# Substitutions in a minibinder against a deazaflavin-dependent oxidoreductase

The binder covers the target's N-terminal helical stretch, where exposed hydrophobic side chains lie beside lysine and arginine, along with the following loop and a neighbouring patch of strands and loops. The target is a deazaflavin-dependent oxidoreductase of the nitroreductase family, from Gammaproteobacteria. The binder has 63 residues, arranged as three helices and a C-terminal tail.

Target sequence: MADWQWVTRIHKAVFKATDGRLGGSLMGIPMVMMHTIGAKSGETRSIPVACYPHPEGLLVLASNNGGPKMPAWYYNMRAHPEFDIQFKREKRRVRAEQISEQERLQYWDAMSEINPRIVHYWHNAQAEHNRQIPVILLRTLEVLS

Starting binder sequence: LSPEDRDRIIYALEHMVEYFELDVTPEEAFDWLAEQVGDPDAMEEIASDLADPDFGAGDYYFN

Co-folded model of the target and the binder:
């Protein structure tokens, strides 16, 4: 039985050690390192998350794999919506904004082609937990390097 | 890399191989990773981070 915390640890270690040259995608799914600010602690909370293209930044899903609760980073970004990310070798300052259902539908098919697992996450969150997964735009405010 | 450092990275890769149902052994995944990383200092940094129980502490969710 896979321990997905170890999956996250090795992915993060590789991304860090290569300064984003490796680990910018995982099994063909693009990944972004988010340096969110802890809602309570105020400390940086770094986490890699699957991401999807958007003309003004990157989309991420607060899916928690379709589970019953929002991921903790969702609450961190609601408390502190401006933070730094790294996508591959590019470092950016972003503002997190939840998109409308109309905009989610506009991007959903393209996102599902990139990562088909999100269809299962959406269905399971809604059917099993009565939860609609927020889709978040990480709007680029500034390219830092 | 020491044999201990190598085994630590292989242990972490075993979880990745199992999670994604990859058609490779963890040892094959290690060989691929070492080749892609290329830099021995970077491989040592990876091993050192994985040896630190506090590395990745906090909210480490894949998605």
């Amino acid at each position: 039985m896979a321990d997905w915390q170890w999956v996250t640890r090795i992915h993060k270690a590789v991304f860090k050690a290569t300064d984003g040259r490796l680990g910018g995608s995982l099994m063909g799914i693009p990944m972004v390192m988010m340096h969110t600010i802890g809602a309570k602690s105020g400390e940086t909370r770094s986490i890699p998350v699957a991401c999807y293209p958007h003309p003004e930044g990157l989309l991420v899903l607060a899916s928690n794999n379709g589970g019953p609760k929002m991921p903790a980073w969702y609450y961190n970004m609601r408390a502190h919506p401006e933070f730094d990310i790294q996508f591959k070798r590019e470092k950016r300052r972003v503002r997190a904004e939840q998109i409308s259902e109309q905009e989610r539908l506009q991007y959903w098919d393209a996102m599902s082609e990139i990562n088909p697992r999100i269809v299962h996450y959406w269905h399971n969150a809604q059917a099993e937990h009565n939860r609609q997964i927020p889709v978040i735009l990480l709007r680029t405010l500034e390219v830092l390097s | 890399l020491s044999p201990e450092d190598r085994d630590r990275i292989i242990y972490a890769l075993e979880h990745m191989v199992e999670y994604f149902e990859l058609d490779v052994t963890p040892e094959e995944a290690f060989d691929w990773l070492a080749e892609q990383v290329g830099d021995p200092d970077a491989m040592e940094e990876i091993a050192s981070d994985l040896a630190d129980p506090d590395f990745g502490a906090g909210d480490y969710y894949f998605n």

All structures and changes in binding described here are computed predictions, not experimental observations. Each design is made from the best design so far and compared with it.

## Q36→K + D59→Q

The pair Q36→K + D59→Q is predicted to be harmless, with no clear gain. In binder helix 2, position 36 keeps its contact with target L22 and its hydrogen bond to target R21, which uses the binder's backbone and so needs no particular side chain. In the tail, Q59 leaves target A72, meets target I47 and hydrogen-bonds to target K12 and the S46 backbone. The exchange appears even, and the starting design is retained.

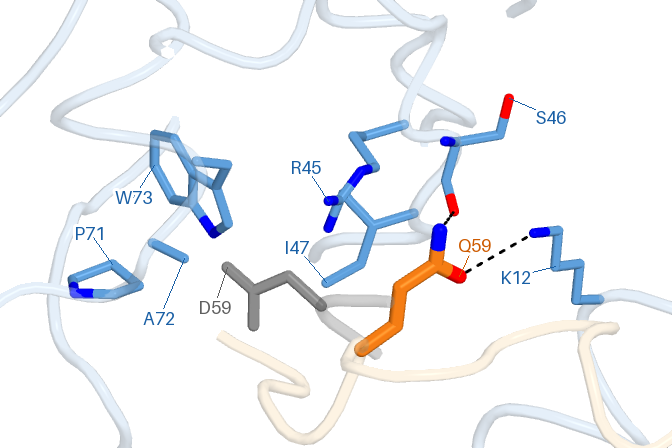
Binder D59→Q near target K12, S46, I47 and A72, with the old side chain gray, the new one orange and target residues blue. Each close-up shows one of several predicted models, with close polar atoms joined by dashes; the discussion ignores those that don't recur across predictions.

## F55→Y + Y61→D

Also predicted to be harmless is F55→Y + Y61→D, in the tail. Binder Y55 stays against target K12 and A13 and adds hydrogen bonds to their backbones. Binder D61 trades target I47 for V49 and hydrogen-bonds to target S63 and W73. New polar bonds may only repay the cost of taking those groups out of water. Neither substitution is kept.

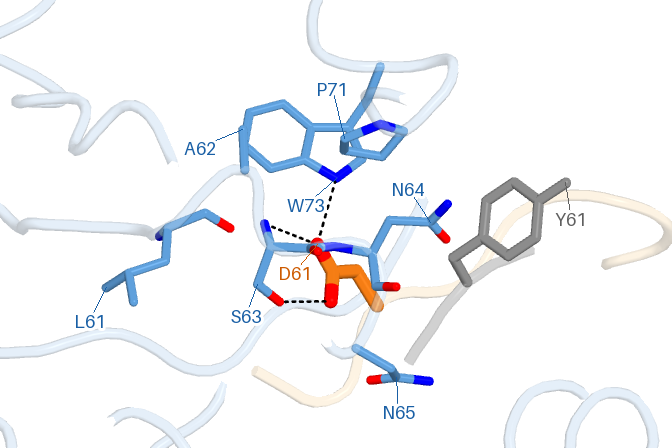
Binder Y61→D beside target S63, N64 and W73.

## F62→W

F62→W is predicted to be helpful. Near the end of the tail, the original phenylalanine lies among target W4, L26 and M31. Tryptophan preserves these contacts, reaches target R117 and gains a hydrogen bond between its own backbone and that of target A50. The larger ring plausibly fills this hydrophobic site better and settles the tail against the target strand. This becomes the best design so far.

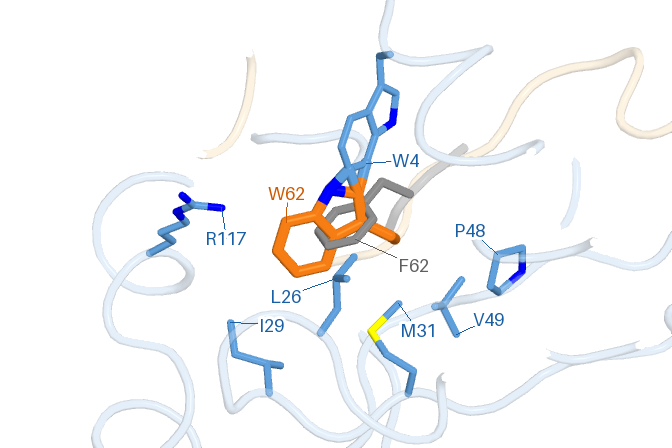
Binder F62→W among target W4, L26, M31 and R117.

## L50→E

In binder helix 3, L50→E is predicted to be very harmful. Leucine rests against target R9 and I10, and its backbone hydrogen-bonds to that arginine. The variant cannot be placed reliably on the target, so its contacts are unknown. Although a nearby arginine might seem to invite glutamate, the substitution probably puts a charge where the target helix needs a nonpolar cover. Leucine stays.

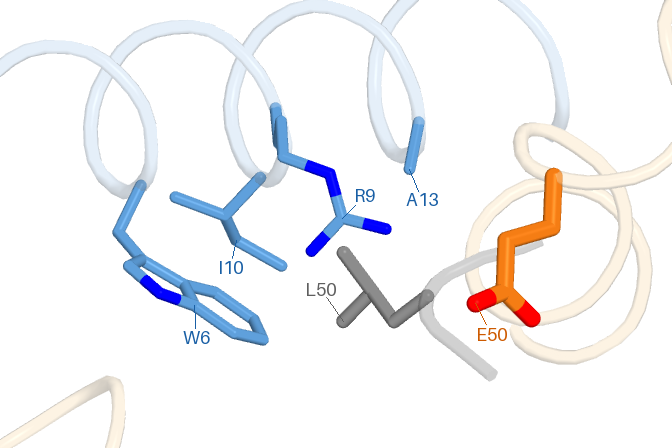
Binder L50→E laid onto the earlier design's pose, with target W6, R9, I10 and A13.

## A12→E + V37→A

Together, A12→E + V37→A are predicted to be harmful. In helix 1, the small binder A12 fits against target W6 and I10. Glutamate forms a salt bridge with target R9, but both this position and binder Y11 lose contact with target W6. Binder position 37, in helix 2, keeps its backbone bond to target R21. Disturbed packing around the tryptophan may outweigh the salt bridge, though neither substitution is tested alone. Both are dropped.

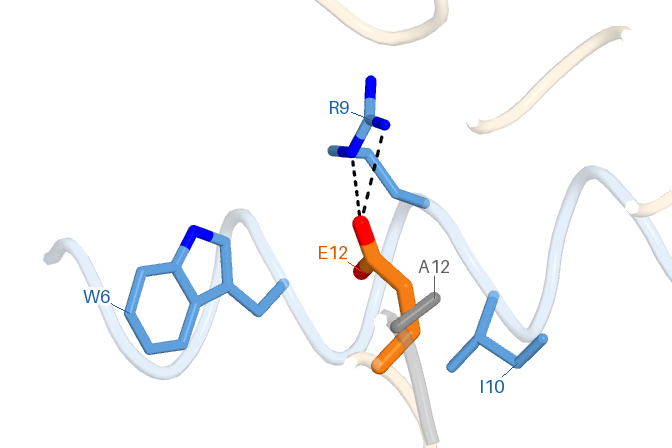
Binder A12→E facing target W6, R9 and I10.

## Y19→F + D49→W

The design with Y19→F + D49→W is predicted to be neutral for binding. Without its hydroxyl, binder residue 19 in helix 1 still meets target W4 and V7 but loses target A2. In helix 3, binder W49 lies against target K16, replacing the aspartate's salt bridge. Neither the hydroxyl nor the charge pair seems essential in this combination, and the substitutions are not adopted.

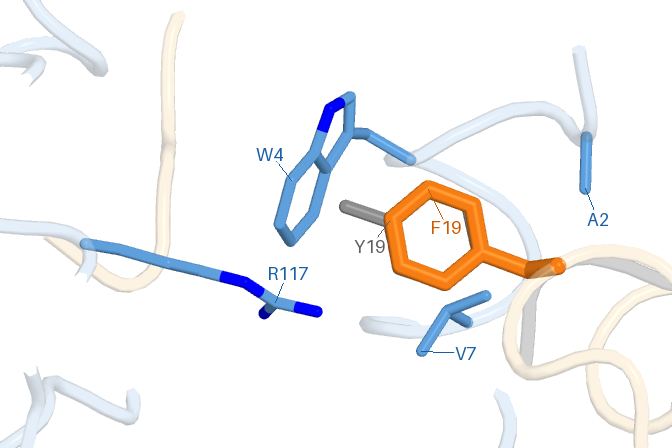
Binder Y19→F with target A2, W4, V7 and R117.

## M16→L

M16→L, in helix 1, is predicted to be harmless. The binder's methionine contacts target V7, whereas the shorter, branched leucine only grazes target V7 and I10. Since the looser fit has no evident cost, this contact probably contributes little. Methionine is retained.

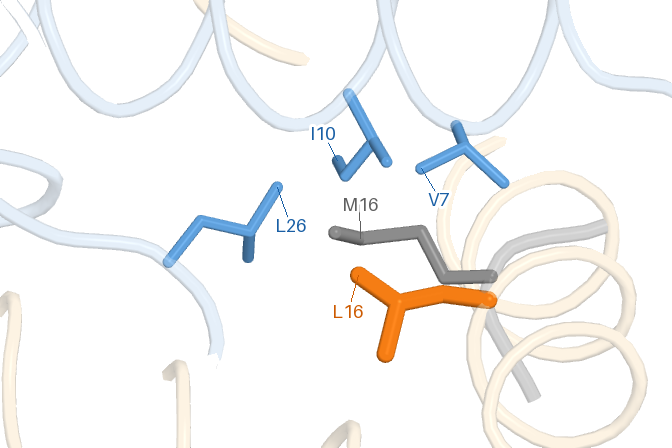
Binder M16→L near target V7, I10 and L26.

## F55→W

Enlarging a tail ring through F55→W is predicted to be harmless, without being helpful. Tryptophan keeps the contacts with target K12 and A13, extends to target R9 and K16, and adds a hydrogen bond to the target R9 backbone. Extra contact with such flexible, charged side chains may be worth little. Binder F55 stays.

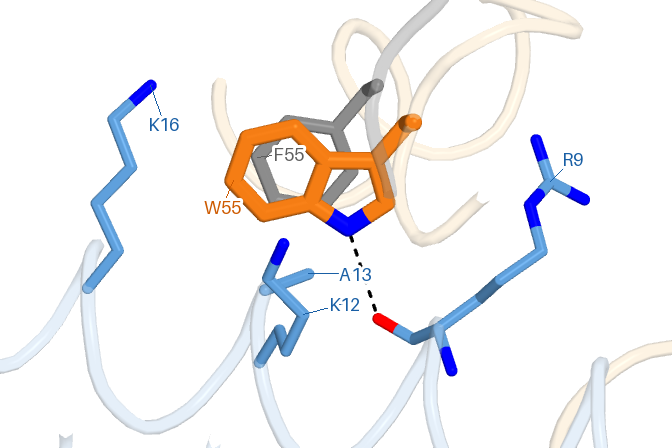
Binder F55→W alongside target R9, K12, A13 and K16.

## E18→Y

The prediction for E18→Y is neutral. From helix 1, the binder's glutamate hydrogen-bonds to the backbone of target M1 and A2, while tyrosine finds no lasting partner. Chain ends are often mobile, which could explain why these bonds are so easily given up. The substitution is not carried forward.

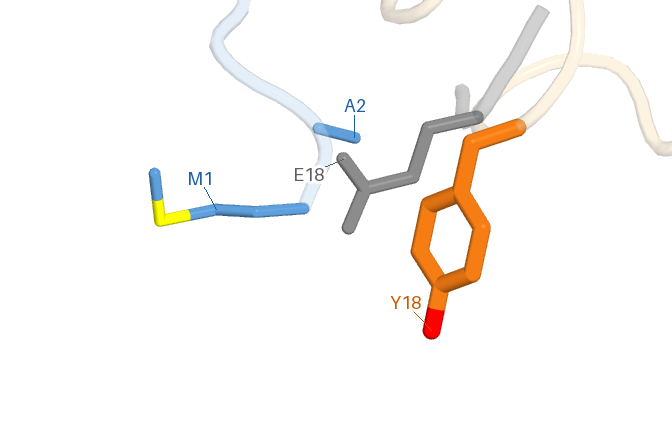
Binder E18→Y next to target M1 and A2.

## A42→S + D59→Y + Y60→F

The combination A42→S + D59→Y + Y60→F is predicted to be harmful. Binder position 42, in helix 3, only brushes target A17 before and after. In the tail, Y59 sits more firmly on target I47, and F60 meets target N64 but loses the tyrosine's backbone hydrogen bond to target W4. Binder Y19 also parts from target W4, and binder Y61 from target N64. An unfavorable rearrangement of the tail is possible, but no single substitution can be blamed, and none is kept.

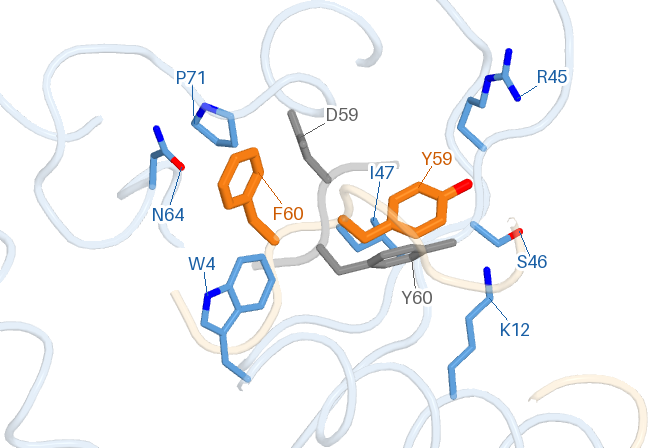
Binder D59→Y + Y60→F among target W4, I47, N64 and P71.

## F20→Y

F20→Y adds only a hydroxyl, yet is predicted to be very harmful. This helix 1 ring lies against target L26 and M27 in both designs, and tyrosine also reaches target R117. The contacts alone do not explain the loss. One possibility is that the hydroxyl is buried in a nonpolar site without a good hydrogen-bond partner. The binder keeps F20.

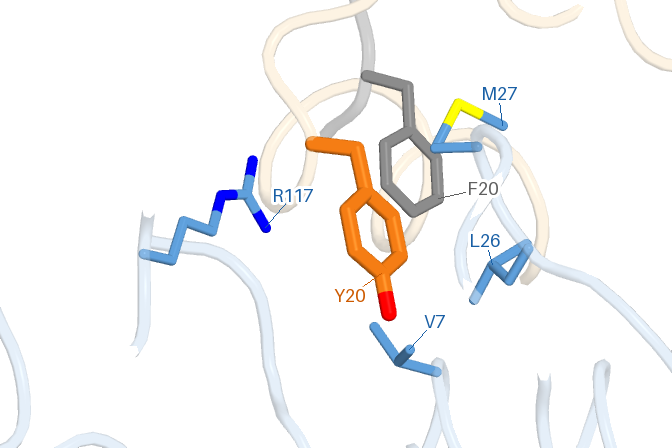
Binder F20→Y with target V7, L26, M27 and R117.

## L50→Y + A57→G + Y61→F

A strongly harmful effect is predicted for L50→Y + A57→G + Y61→F. Beforehand, binder L50 contacts target R9 and I10, binder A57 skims target R45, and binder Y61 meets target N64. Afterwards there is no dependable bound arrangement to inspect. Tyrosine may be too bulky for the leucine's site, and glycine may loosen the tail, but their effects cannot be separated. The design is set aside.

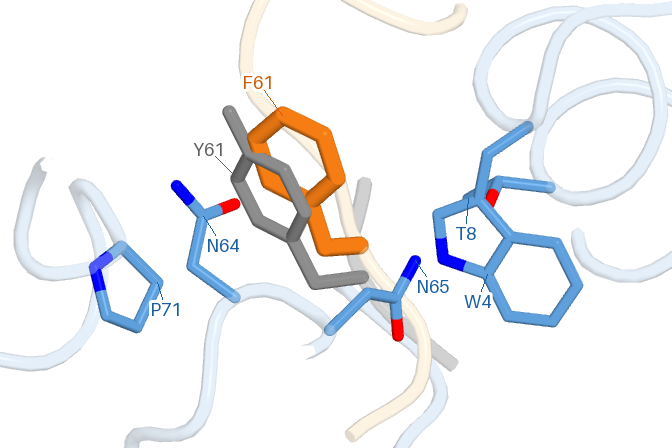
Binder Y61→F near target W4, T8, N64 and N65.

## Y60→T + Y61→F

Y60→T + Y61→F is predicted to be helpful. Binder position 60 gives up its backbone bond to target W4, and the threonine makes only glancing contact with target T8, I47, N64 and P71. Binder residue 61 moves from the polar target N64 to the hydrophobic target W4 and V7, a setting that suits phenylalanine. The smaller neighbour may permit that move, so the credit belongs to the pair. Both join W62 in the best design so far.

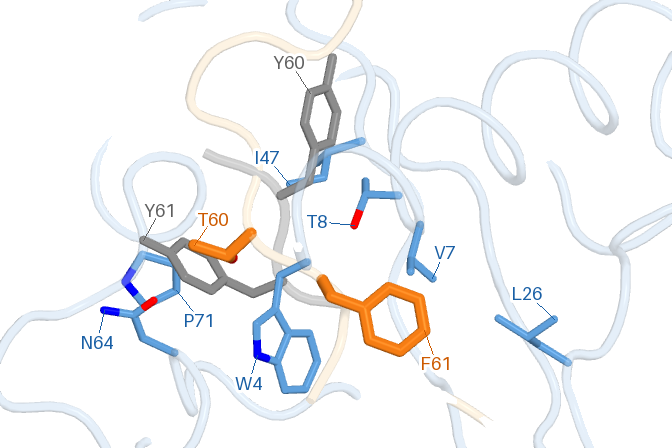
Binder Y60→T + Y61→F with target W4, V7, T8 and N64.

## F20→L + L33→K + I46→L

With one substitution in each helix, F20→L + L33→K + I46→L is predicted to be very harmful. The original binder residues all cover nonpolar surface: F20 on target L26 and M27, L33 on target V14, and I46 on target A13, V14 and A17. The variant's position on the target is too uncertain to assign contacts. A charge beside the target valine, combined with reshaped hydrophobic side chains, could disrupt this core. All three are discarded.

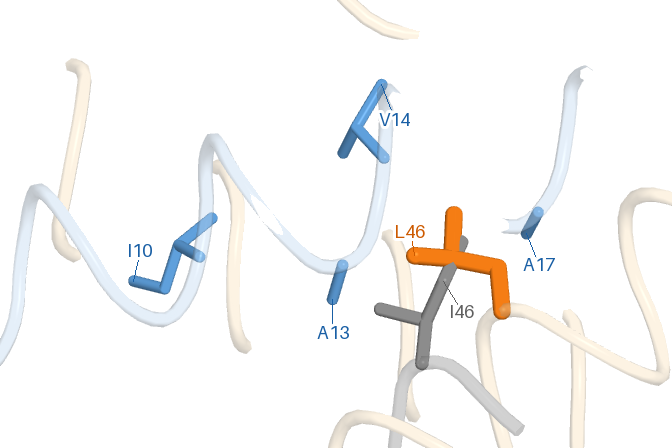
Binder I46→L opposite target I10, A13, V14 and A17.

## E44→R + E45→R + N63→Q

Taken together, E44→R + E45→R + N63→Q are predicted to be helpful. In helix 3, binder position 44 has no persistent target contact in either form, while binder R45 exchanges a salt bridge with target K16 for a hydrogen bond to the target A17 backbone.

At the binder's C terminus, asparagine makes only faint contacts. Glutamine, one methylene longer, hydrogen-bonds to target N115 and Y121, leans on that tyrosine, and bonds through its backbone to target S63. Better anchoring of the tail is a plausible cause, although the arginines also reduce the binder's net negative charge and may contribute. All three are carried forward.

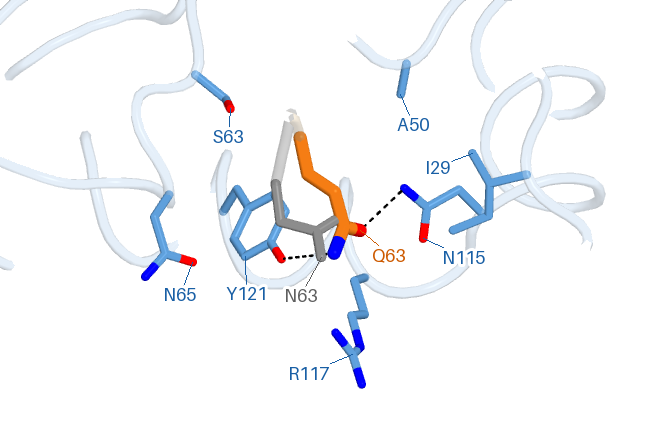
Binder N63→Q among target S63, N65, N115 and Y121.

## F20→H + L50→I

F20→H + L50→I is predicted to be very harmful. Binder H20 remains on target L26 and M27 but loses target V7, and binder I50 exchanges target A13 for W6. Backbone hydrogen bonds also disappear from binder F55, W62 and Q63. Histidine is more polar than phenylalanine, and the β-branched isoleucine suits a helix less well than leucine, so either could unsettle the interface. Neither is kept.

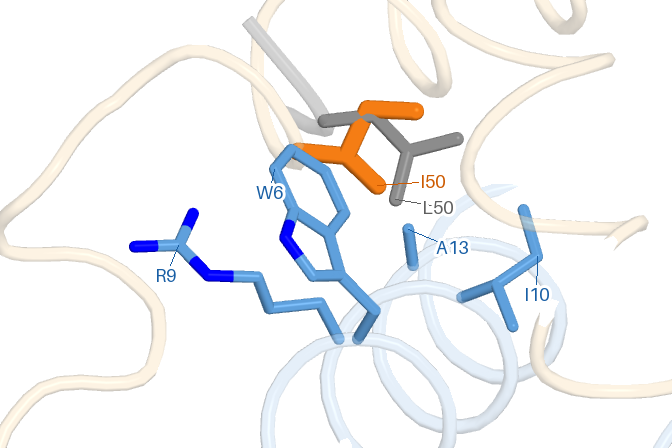
Binder L50→I against target W6, R9, I10 and A13.

## F20→L + L50→I + D52→S

The set F20→L + L50→I + D52→S is likewise predicted to be very harmful. Binder L20 retains target M27 but no longer reaches target V7 or L26, and binder I50 loses target A13. In the loop after helix 3, S52 preserves the backbone bond to target R9. Further along, binder D59 loses a salt bridge with target K12, and binder W62 its bond to target A50. Poorer hydrophobic fit at positions 20 and 50 is a likely cause, though not an isolated one. The design is not adopted.

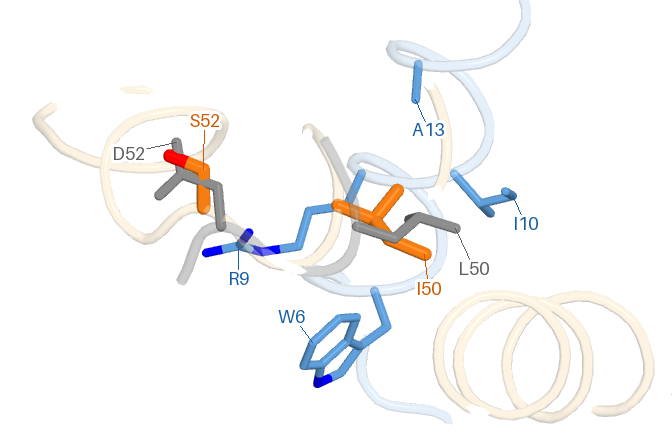
Binder L50→I + D52→S beside target W6, R9, I10 and A13.

## The final design

The best design overall carries E44→R + E45→R + Y60→T + Y61→F + F62→W + N63→Q. It is predicted to bind far better than the starting design, and its interface is modelled with confidence.

Final binder sequence: LSPEDRDRIIYALEHMVEYFELDVTPEEAFDWLAEQVGDPDAMRRIASDLADPDFGAGDTFWQ

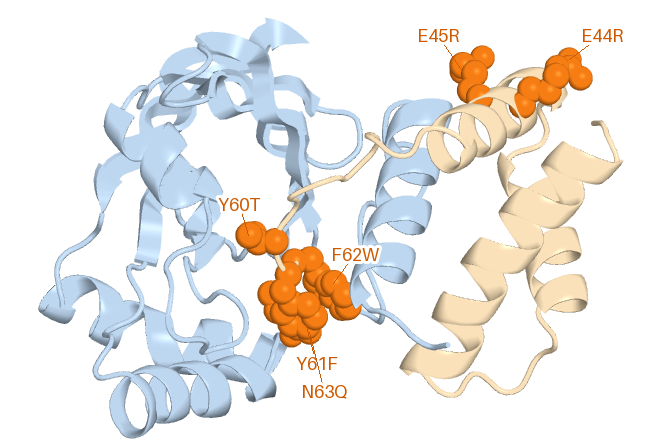
The whole final complex, with the target pale blue, the binder pale orange and side chains that differ from the start as orange spheres.

## What the target wants from a binder

The predictions favor a closely fitted nonpolar face over the target's N-terminal helix and following loop. Binder F20 covers target V7, L26 and M27, and binder L50 covers target R9, I10 and A13. Every design that alters either fares far worse, although only F20→Y and L50→E are tested alone. Binder A12, L33 and I46 complete this face, and the evidence for keeping them comes from combined substitutions.

In the tail, the predictions favor tryptophan at binder position 62, against target L26 and M31. They also favor T60 paired with F61, whose ring meets target W4, and, in company with R44 and R45, a Q63 that reaches target N115 and Y121. Binder positions 16, 18 and 55 tolerate the replacements tried.

The changes to avoid are those that bring charge, polarity or a different shape into the hydrophobic core. An added salt bridge or hydrogen bond does not by itself improve predicted binding, and the favored designs leave that core intact while fitting the tail more closely to the target.